# A nanobody against a D15 domain

The site on this bacterial surface antigen (D15) domain-containing protein from Triticeae posed a problem of mixed chemistry. Its strands set charged and polar side chains beside aromatic ones, and its loops exposed backbone groups. A binder had to cover nonpolar surface while compensating polar groups for the water it displaced.

Target sequence: MVIAAVVCHSGSRGVNLSRLSLGVEINEPTTSKWTSGTSVKFEHIRPVNNDGRSIARDHEGFPLTCSGNLHDNMIILKQESGYADVKDNSFLRVNFQMEQGLPLVPKSLTFNRVKCAVSKGIKLGPTFLVTSLTGGSIVGDMAPYQAFAIGGLGSVRGYGEGAVGSGRLCLIGNCEYTVPLAKNLEGSLFMDCGSDLGSARHVPGNPALRQGKPGFGVGFGYGVHFNTDIGQIRVDYAMNAFSRKTFYFSINTGGAGS

Starting nanobody: QVQLVESGGGLVQAGGTLKLSCAASGSLQNFDIVAWYRQAPGKQRELVASINIDGKIYYADSVKGRFTISKDNAENTLYLRMNSLKPEDTAVYYCKAIDNFFDDPKDYWGQGTQVTVSS

All structures and changes in binding were computed, not measured. Residues are numbered sequentially along each chain, not by an antibody scheme. Each variant was compared with the baseline, the best design up to that point.

## 1. Phe101Tyr

In the binder's CDR3, Phe101 lay against target Glu80, Ser81, Asn95 and Gln97. The Phe101Tyr variant showed greatly reduced predicted binding. It could not be placed reliably, but the added hydroxyl may have been costly to bury.

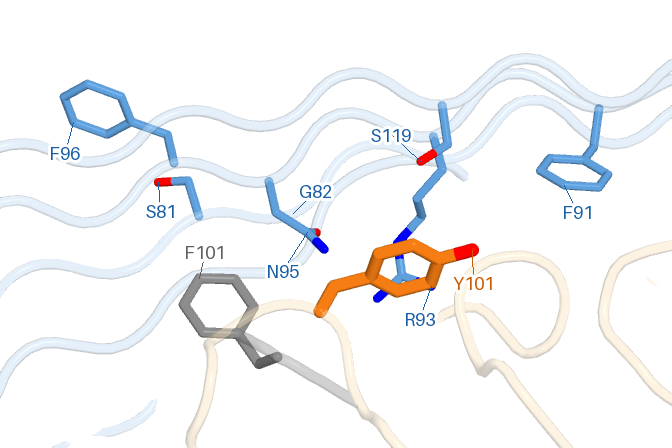
Phe101Tyr overlaid on the baseline pose, with the old side chain gray, the new one orange and target residues, including Ser81 and Asn95, blue. These views use one predicted model apiece and draw its polar contacts as dashes; the discussion ignores those that don't recur across predictions.

## 2. Asp54Thr

Asp54 of CDR2 rested on target Phe91 and Phe128. Once Asp54Thr was made, the modelled interaction was strengthened, and this variant became the baseline. Threonine kept only the Phe128 contact, and binder Lys56 lost its hydrogen bond to target Thr178. Removing a charge from an aromatic patch probably outweighed these losses.

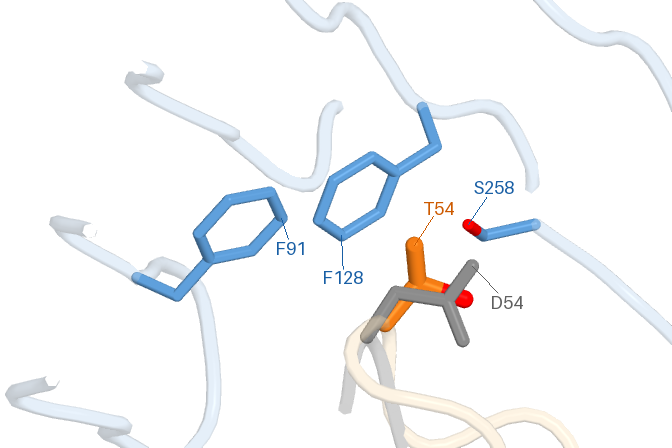
Asp54Thr beside target Phe91 and Phe128.

## 3. Lys106Tyr

Lys106 of CDR3 formed a salt bridge with target Glu80. With Lys106Tyr installed, the nanobody was predicted to be an inferior binder. Tyrosine found no lasting partner, suggesting that the positive charge had been useful here.

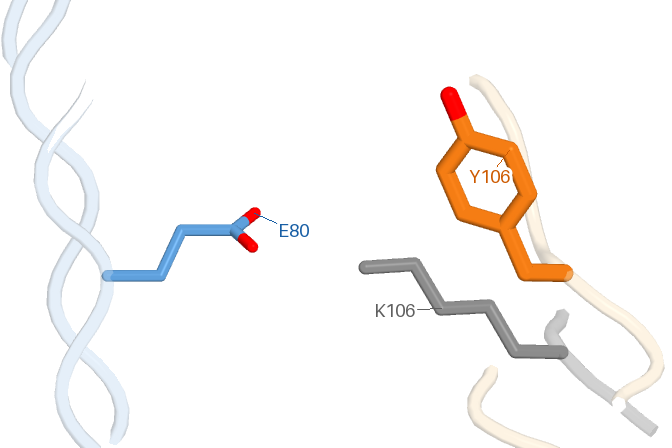
Lys106Tyr with target Glu80.

## 4. Phe31Asp

Phe31 of CDR1 only grazed target Arg93. The computed effect of Phe31Asp was strongly unfavorable, and no dependable pose emerged. So slight a contact hardly explained the loss; the ring may have supported the binder's own loop.

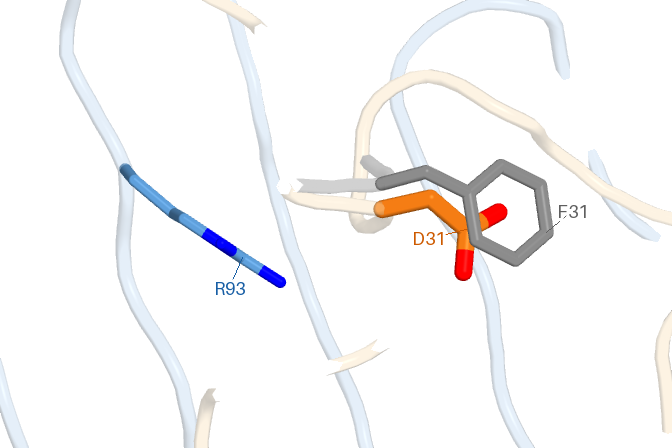
Phe31Asp overlaid on the baseline pose, near target Arg93.

## 5. Lys56His

Lys56 of CDR2 lay against target Glu186 in a salt bridge. The Lys56His variant showed reduced predicted binding. Histidine hydrogen-bonded to the same glutamate but, being shorter and mostly neutral, probably could not replace the ion pair.

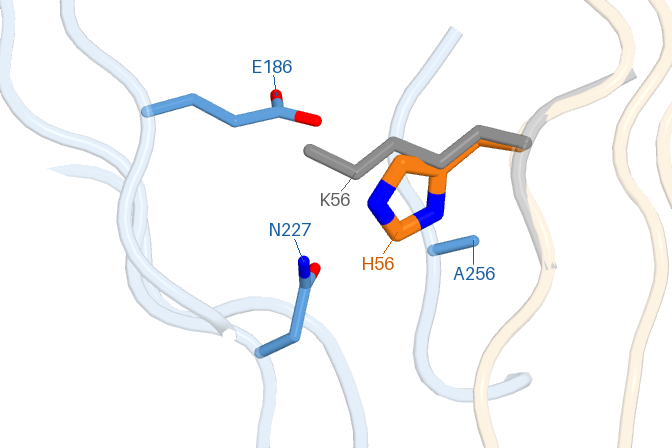
Lys56His with target Glu186, Asn227 and Ala256.

## 6. Phe101Tyr

This mutation was repeated on the baseline carrying Thr54, where binder Phe101 touched target Glu80 and Asn95. Once it was made, the modelled interaction was severely undermined. The pose was again uncertain, consistent with poor tolerance of the hydroxyl in either background.

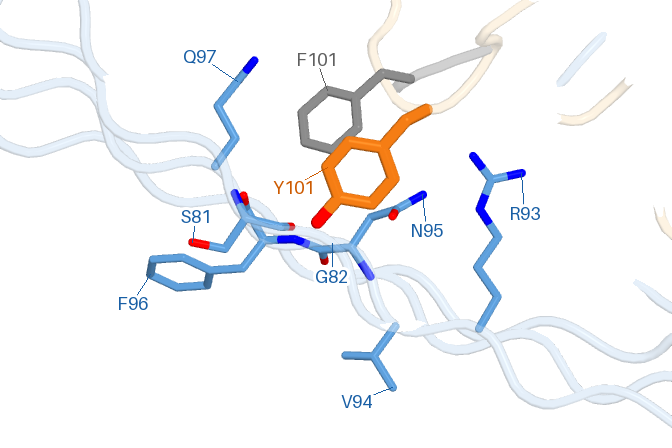
Phe101Tyr overlaid on the baseline pose, near target Arg93, Asn95 and Gln97.

## 7. Gln29Ile

Gln29 of CDR1 hydrogen-bonded to the target backbone at Ser32 and Val86 and leaned on Ala84 and Val86. With Gln29Ile installed, the nanobody was expected to be a far poorer binder. No trustworthy pose resulted, plausibly because a hydrocarbon side chain cannot supply those hydrogen bonds.

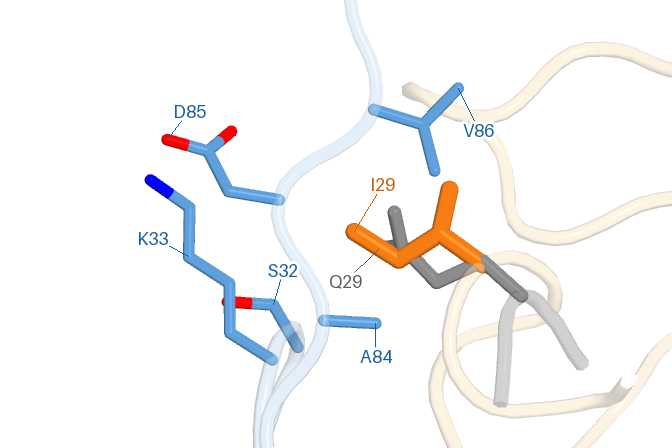
Gln29Ile among target Ser32, Ala84 and Val86.

## 8. Phe101Gln

An amide replaced the binder ring that met target Glu80 and Asn95. The predicted effect was highly unfavorable for binding, and the complex was poorly defined. Hydrogen-bonding capacity apparently could not substitute for nonpolar bulk, even among polar neighbors.

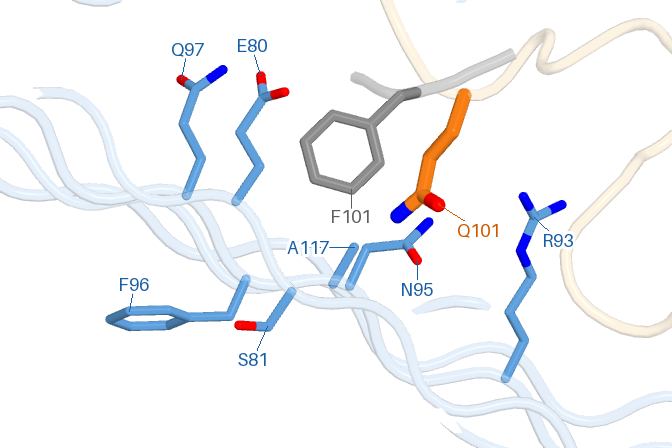
Phe101Gln overlaid on the baseline pose, near target Glu80, Asn95 and Gln97.

## 9. Asp103Gly

Asp103 of CDR3 made only marginal contact with target Gly154. The Asp103Gly variant showed improved predicted binding and became the baseline. Glycine made no persistent contact, and binder Ile98 eased away from target Gly254. The contacts did not explain the gain, which may have come from backbone freedom or removal of a charge.

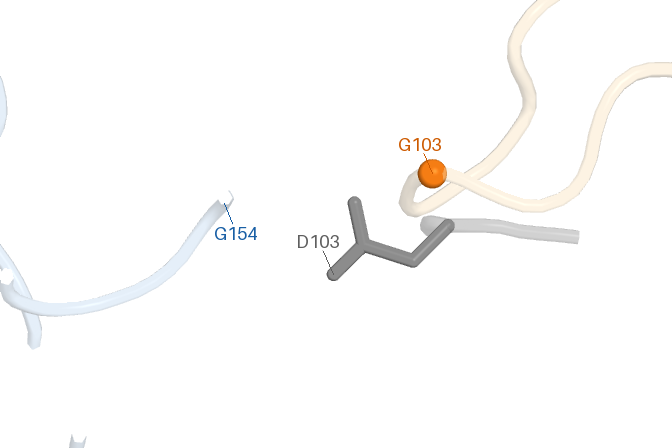
Asp103Gly with target Gly154.

## 10. Ser27Arg

Ser27 of CDR1 sat against target Ser32 and hydrogen-bonded to its backbone. Once Ser27Arg was made, the computed interaction was greatly weakened. Arginine kept that bond and reached target Thr30 and Lys33, but binder Gln29 and Asn30 lost their bonds to the target backbone at Ser32 and Lys33, respectively. The added bulk probably displaced these neighbors.

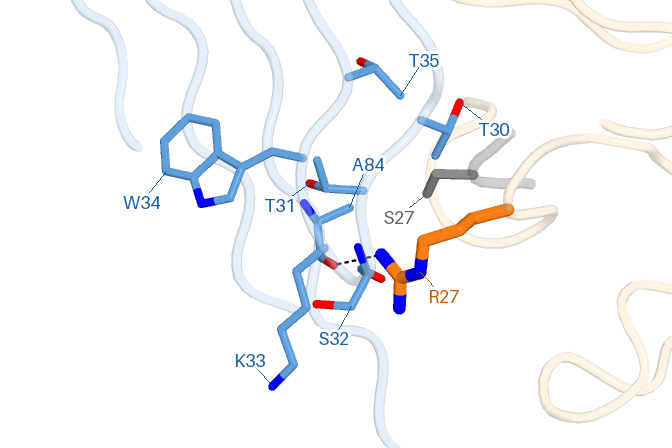
Ser27Arg beside target Thr30, Ser32 and Lys33.

## 11. Phe101Glu

Binder Phe101 now contacted target Glu80, Asn95 and Gln97. With glutamate installed, the nanobody was predicted to be a much inferior binder. It adopted no reliable pose; burying a carboxylate near target Glu80 would likely compound the loss of the ring.

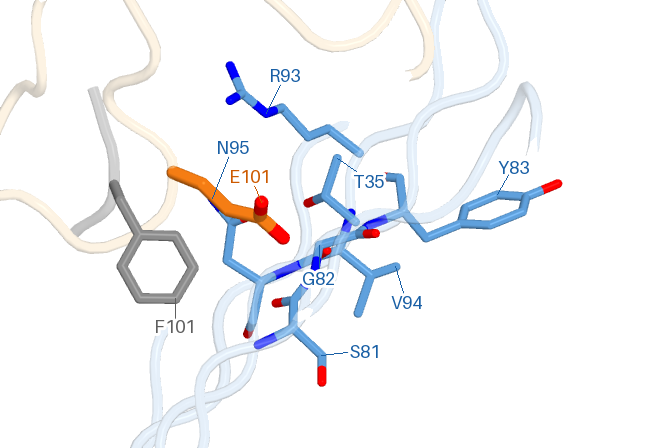
Phe101Glu overlaid on the baseline pose, near target Ser81, Arg93 and Asn95.

## 12. Ser27Glu

Glutamate replaced the binder serine that bonded to the backbone of target Ser32. The modelled effect on binding was strongly unfavorable, and the placement was uncertain. Since long side chains of either charge fared badly, size seemed the likelier cause.

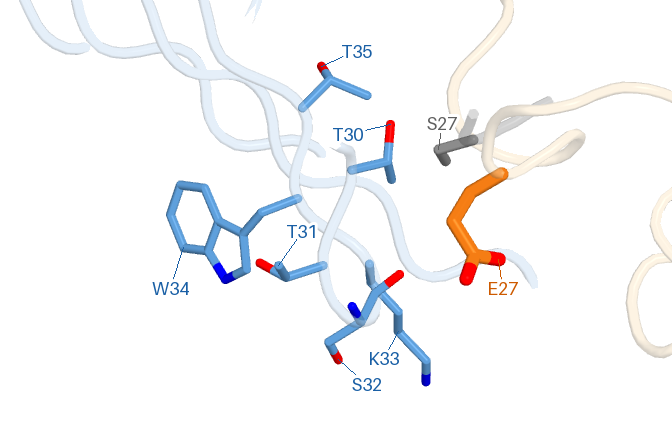
Ser27Glu beside target Thr30 through Thr35.

## 13. Phe101Met

A flexible thioether replaced the binder ring lying on target Glu80, Asn95 and Gln97. The Phe101Met variant showed reduced predicted binding. Methionine settled against target Gly82, Arg93 and Asn95, while binder Asn30 lost its bond to the backbone of target Lys33. Nonpolar character perhaps preserved a defined pose without reproducing the ring's fit.

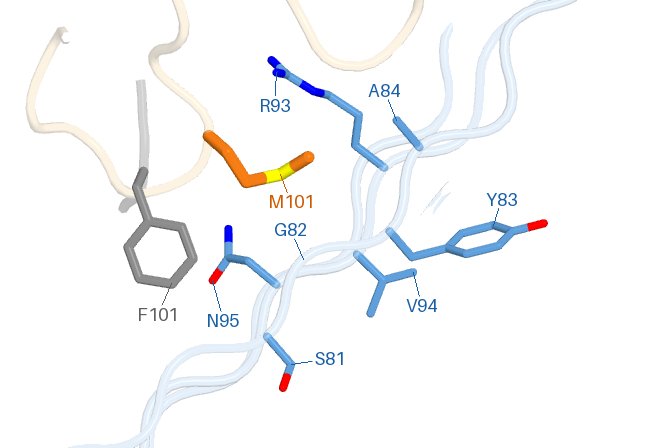
Phe101Met with target Gly82, Arg93 and Asn95.

## 14. Asn52Lys

Asn52 of CDR2 had no stable target partner in the baseline. Once Asn52Lys was made, the predicted interaction was strengthened, and the mutation was carried forward. Lysine merely brushed target Asn227 and Gln232, while binder Asn30 gained contact with target Tyr83. These small changes offered no clear explanation.

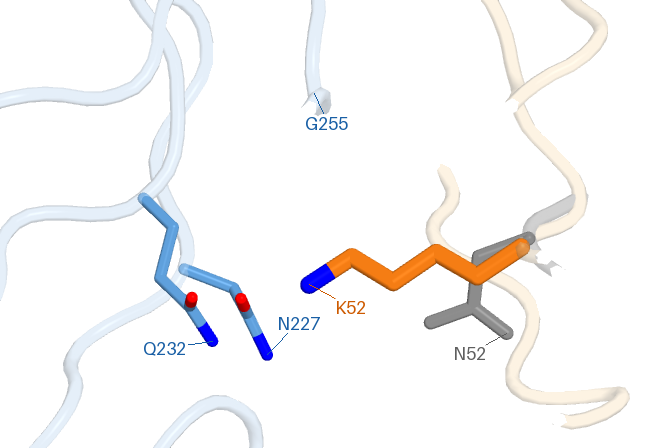
Asn52Lys near target Asn227, Gln232 and Gly255.

## 15. Asn30Leu

Asn30 of CDR1 hydrogen-bonded to the target backbone at Lys33 and Tyr83 and touched Thr35, Tyr83 and Ala84. With Asn30Leu installed, the nanobody was modelled as a weaker binder. Leucine added contacts with target Trp34 and Gly82, and its backbone still bonded to target Arg93. The extra packing apparently did not repay the lost side-chain hydrogen bonds.

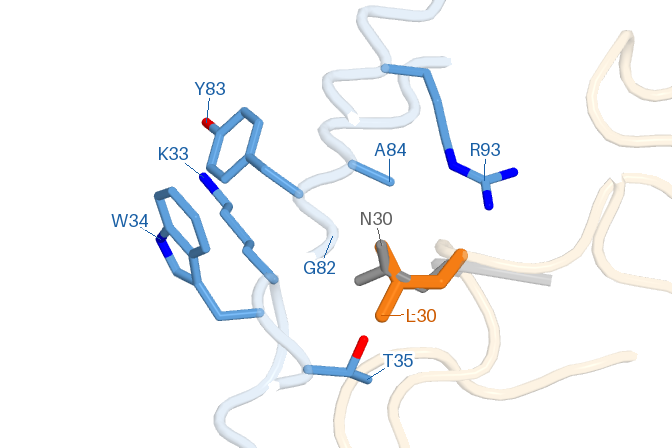
Asn30Leu among target Lys33, Trp34, Tyr83 and Arg93.

## 16. Ile98His

Ile98 of CDR3 lightly touched target Thr253 and Gly254. The computed effect of Ile98His was favorable for binding, and the variant became the baseline. Histidine rested on target Gly254, whose backbone gained a hydrogen bond from binder Lys96. A flat, polar ring may have suited this exposed backbone better than a branched hydrocarbon.

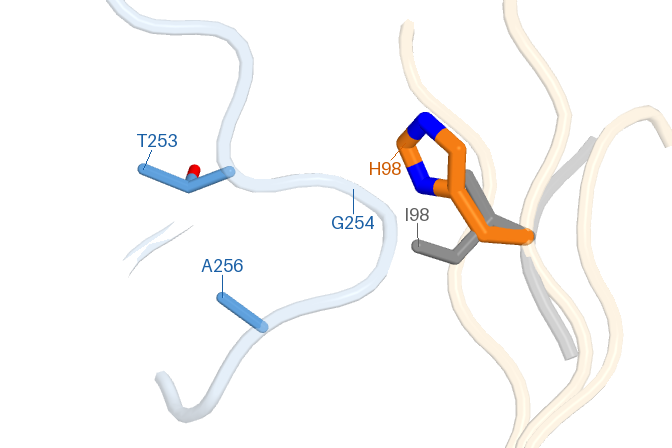
Ile98His beside target Thr253, Gly254 and Ala256.

## 17. Gly26Gln

Gly26 of CDR1 skimmed target Thr30 and Thr31. The Gly26Gln variant showed reduced predicted binding. Glutamine hydrogen-bonded to target Asn27 and met target Thr35, but binder Ser27 lost its packing against target Ser32, and binder Asn30 its bond to the backbone of target Lys33. The new contacts probably came at the cost of shifting the loop.

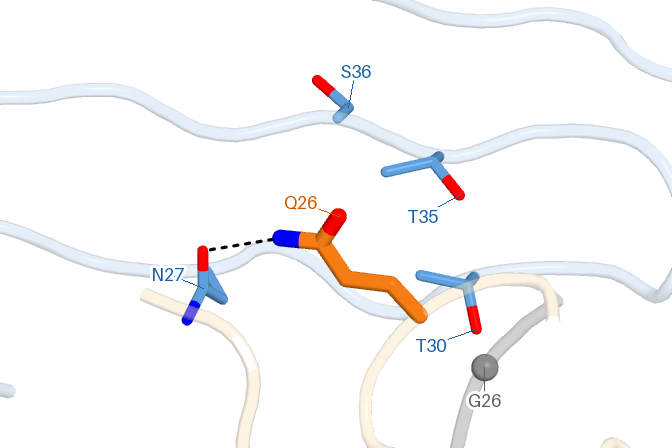
Gly26Gln with target Asn27, Thr30 and Thr35.

## What the target asked of a binder

The best design carried Asn52Lys/Asp54Thr/Ile98His/Asp103Gly. It was predicted to bind far better than the starting nanobody, with a confidently modelled interface.

Final sequence: QVQLVESGGGLVQAGGTLKLSCAASGSLQNFDIVAWYRQAPGKQRELVASIKITGKIYYADSVKGRFTISKDNAENTLYLRMNSLKPEDTAVYYCKAHDNFFGDPKDYWGQGTQVTVSS

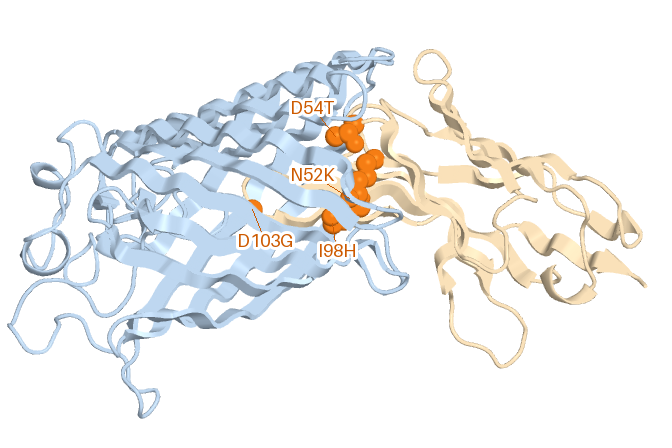
The final complex, with the target pale blue, the binder pale orange and the mutated side chains as orange spheres.

The predictions favored a CDR1 fitted to the target's backbone, with small residues at 26 and 27, amides at 29 and 30, and Phe31 retained. In CDR3 they preferred phenylalanine at 101 to every replacement tried. Binder Lys56 and Lys106 were best left paired with target Glu186 and Glu80, respectively. Binder Phe102 and Tyr58 also made broad contact, and Asp32 and Asp99 paired with target Arg93, although none of these was varied.

The predicted gains came at lightly engaged binder positions: neutral threonine at 54 beside an aromatic patch, histidine at 98 against a glycine-rich loop and, for less evident reasons, lysine at 52 and glycine at 103. The predictions disfavored polar groups at 101, long side chains at 27, broken salt bridges, and extra CDR1 packing obtained at the expense of hydrogen bonds to the target's backbone.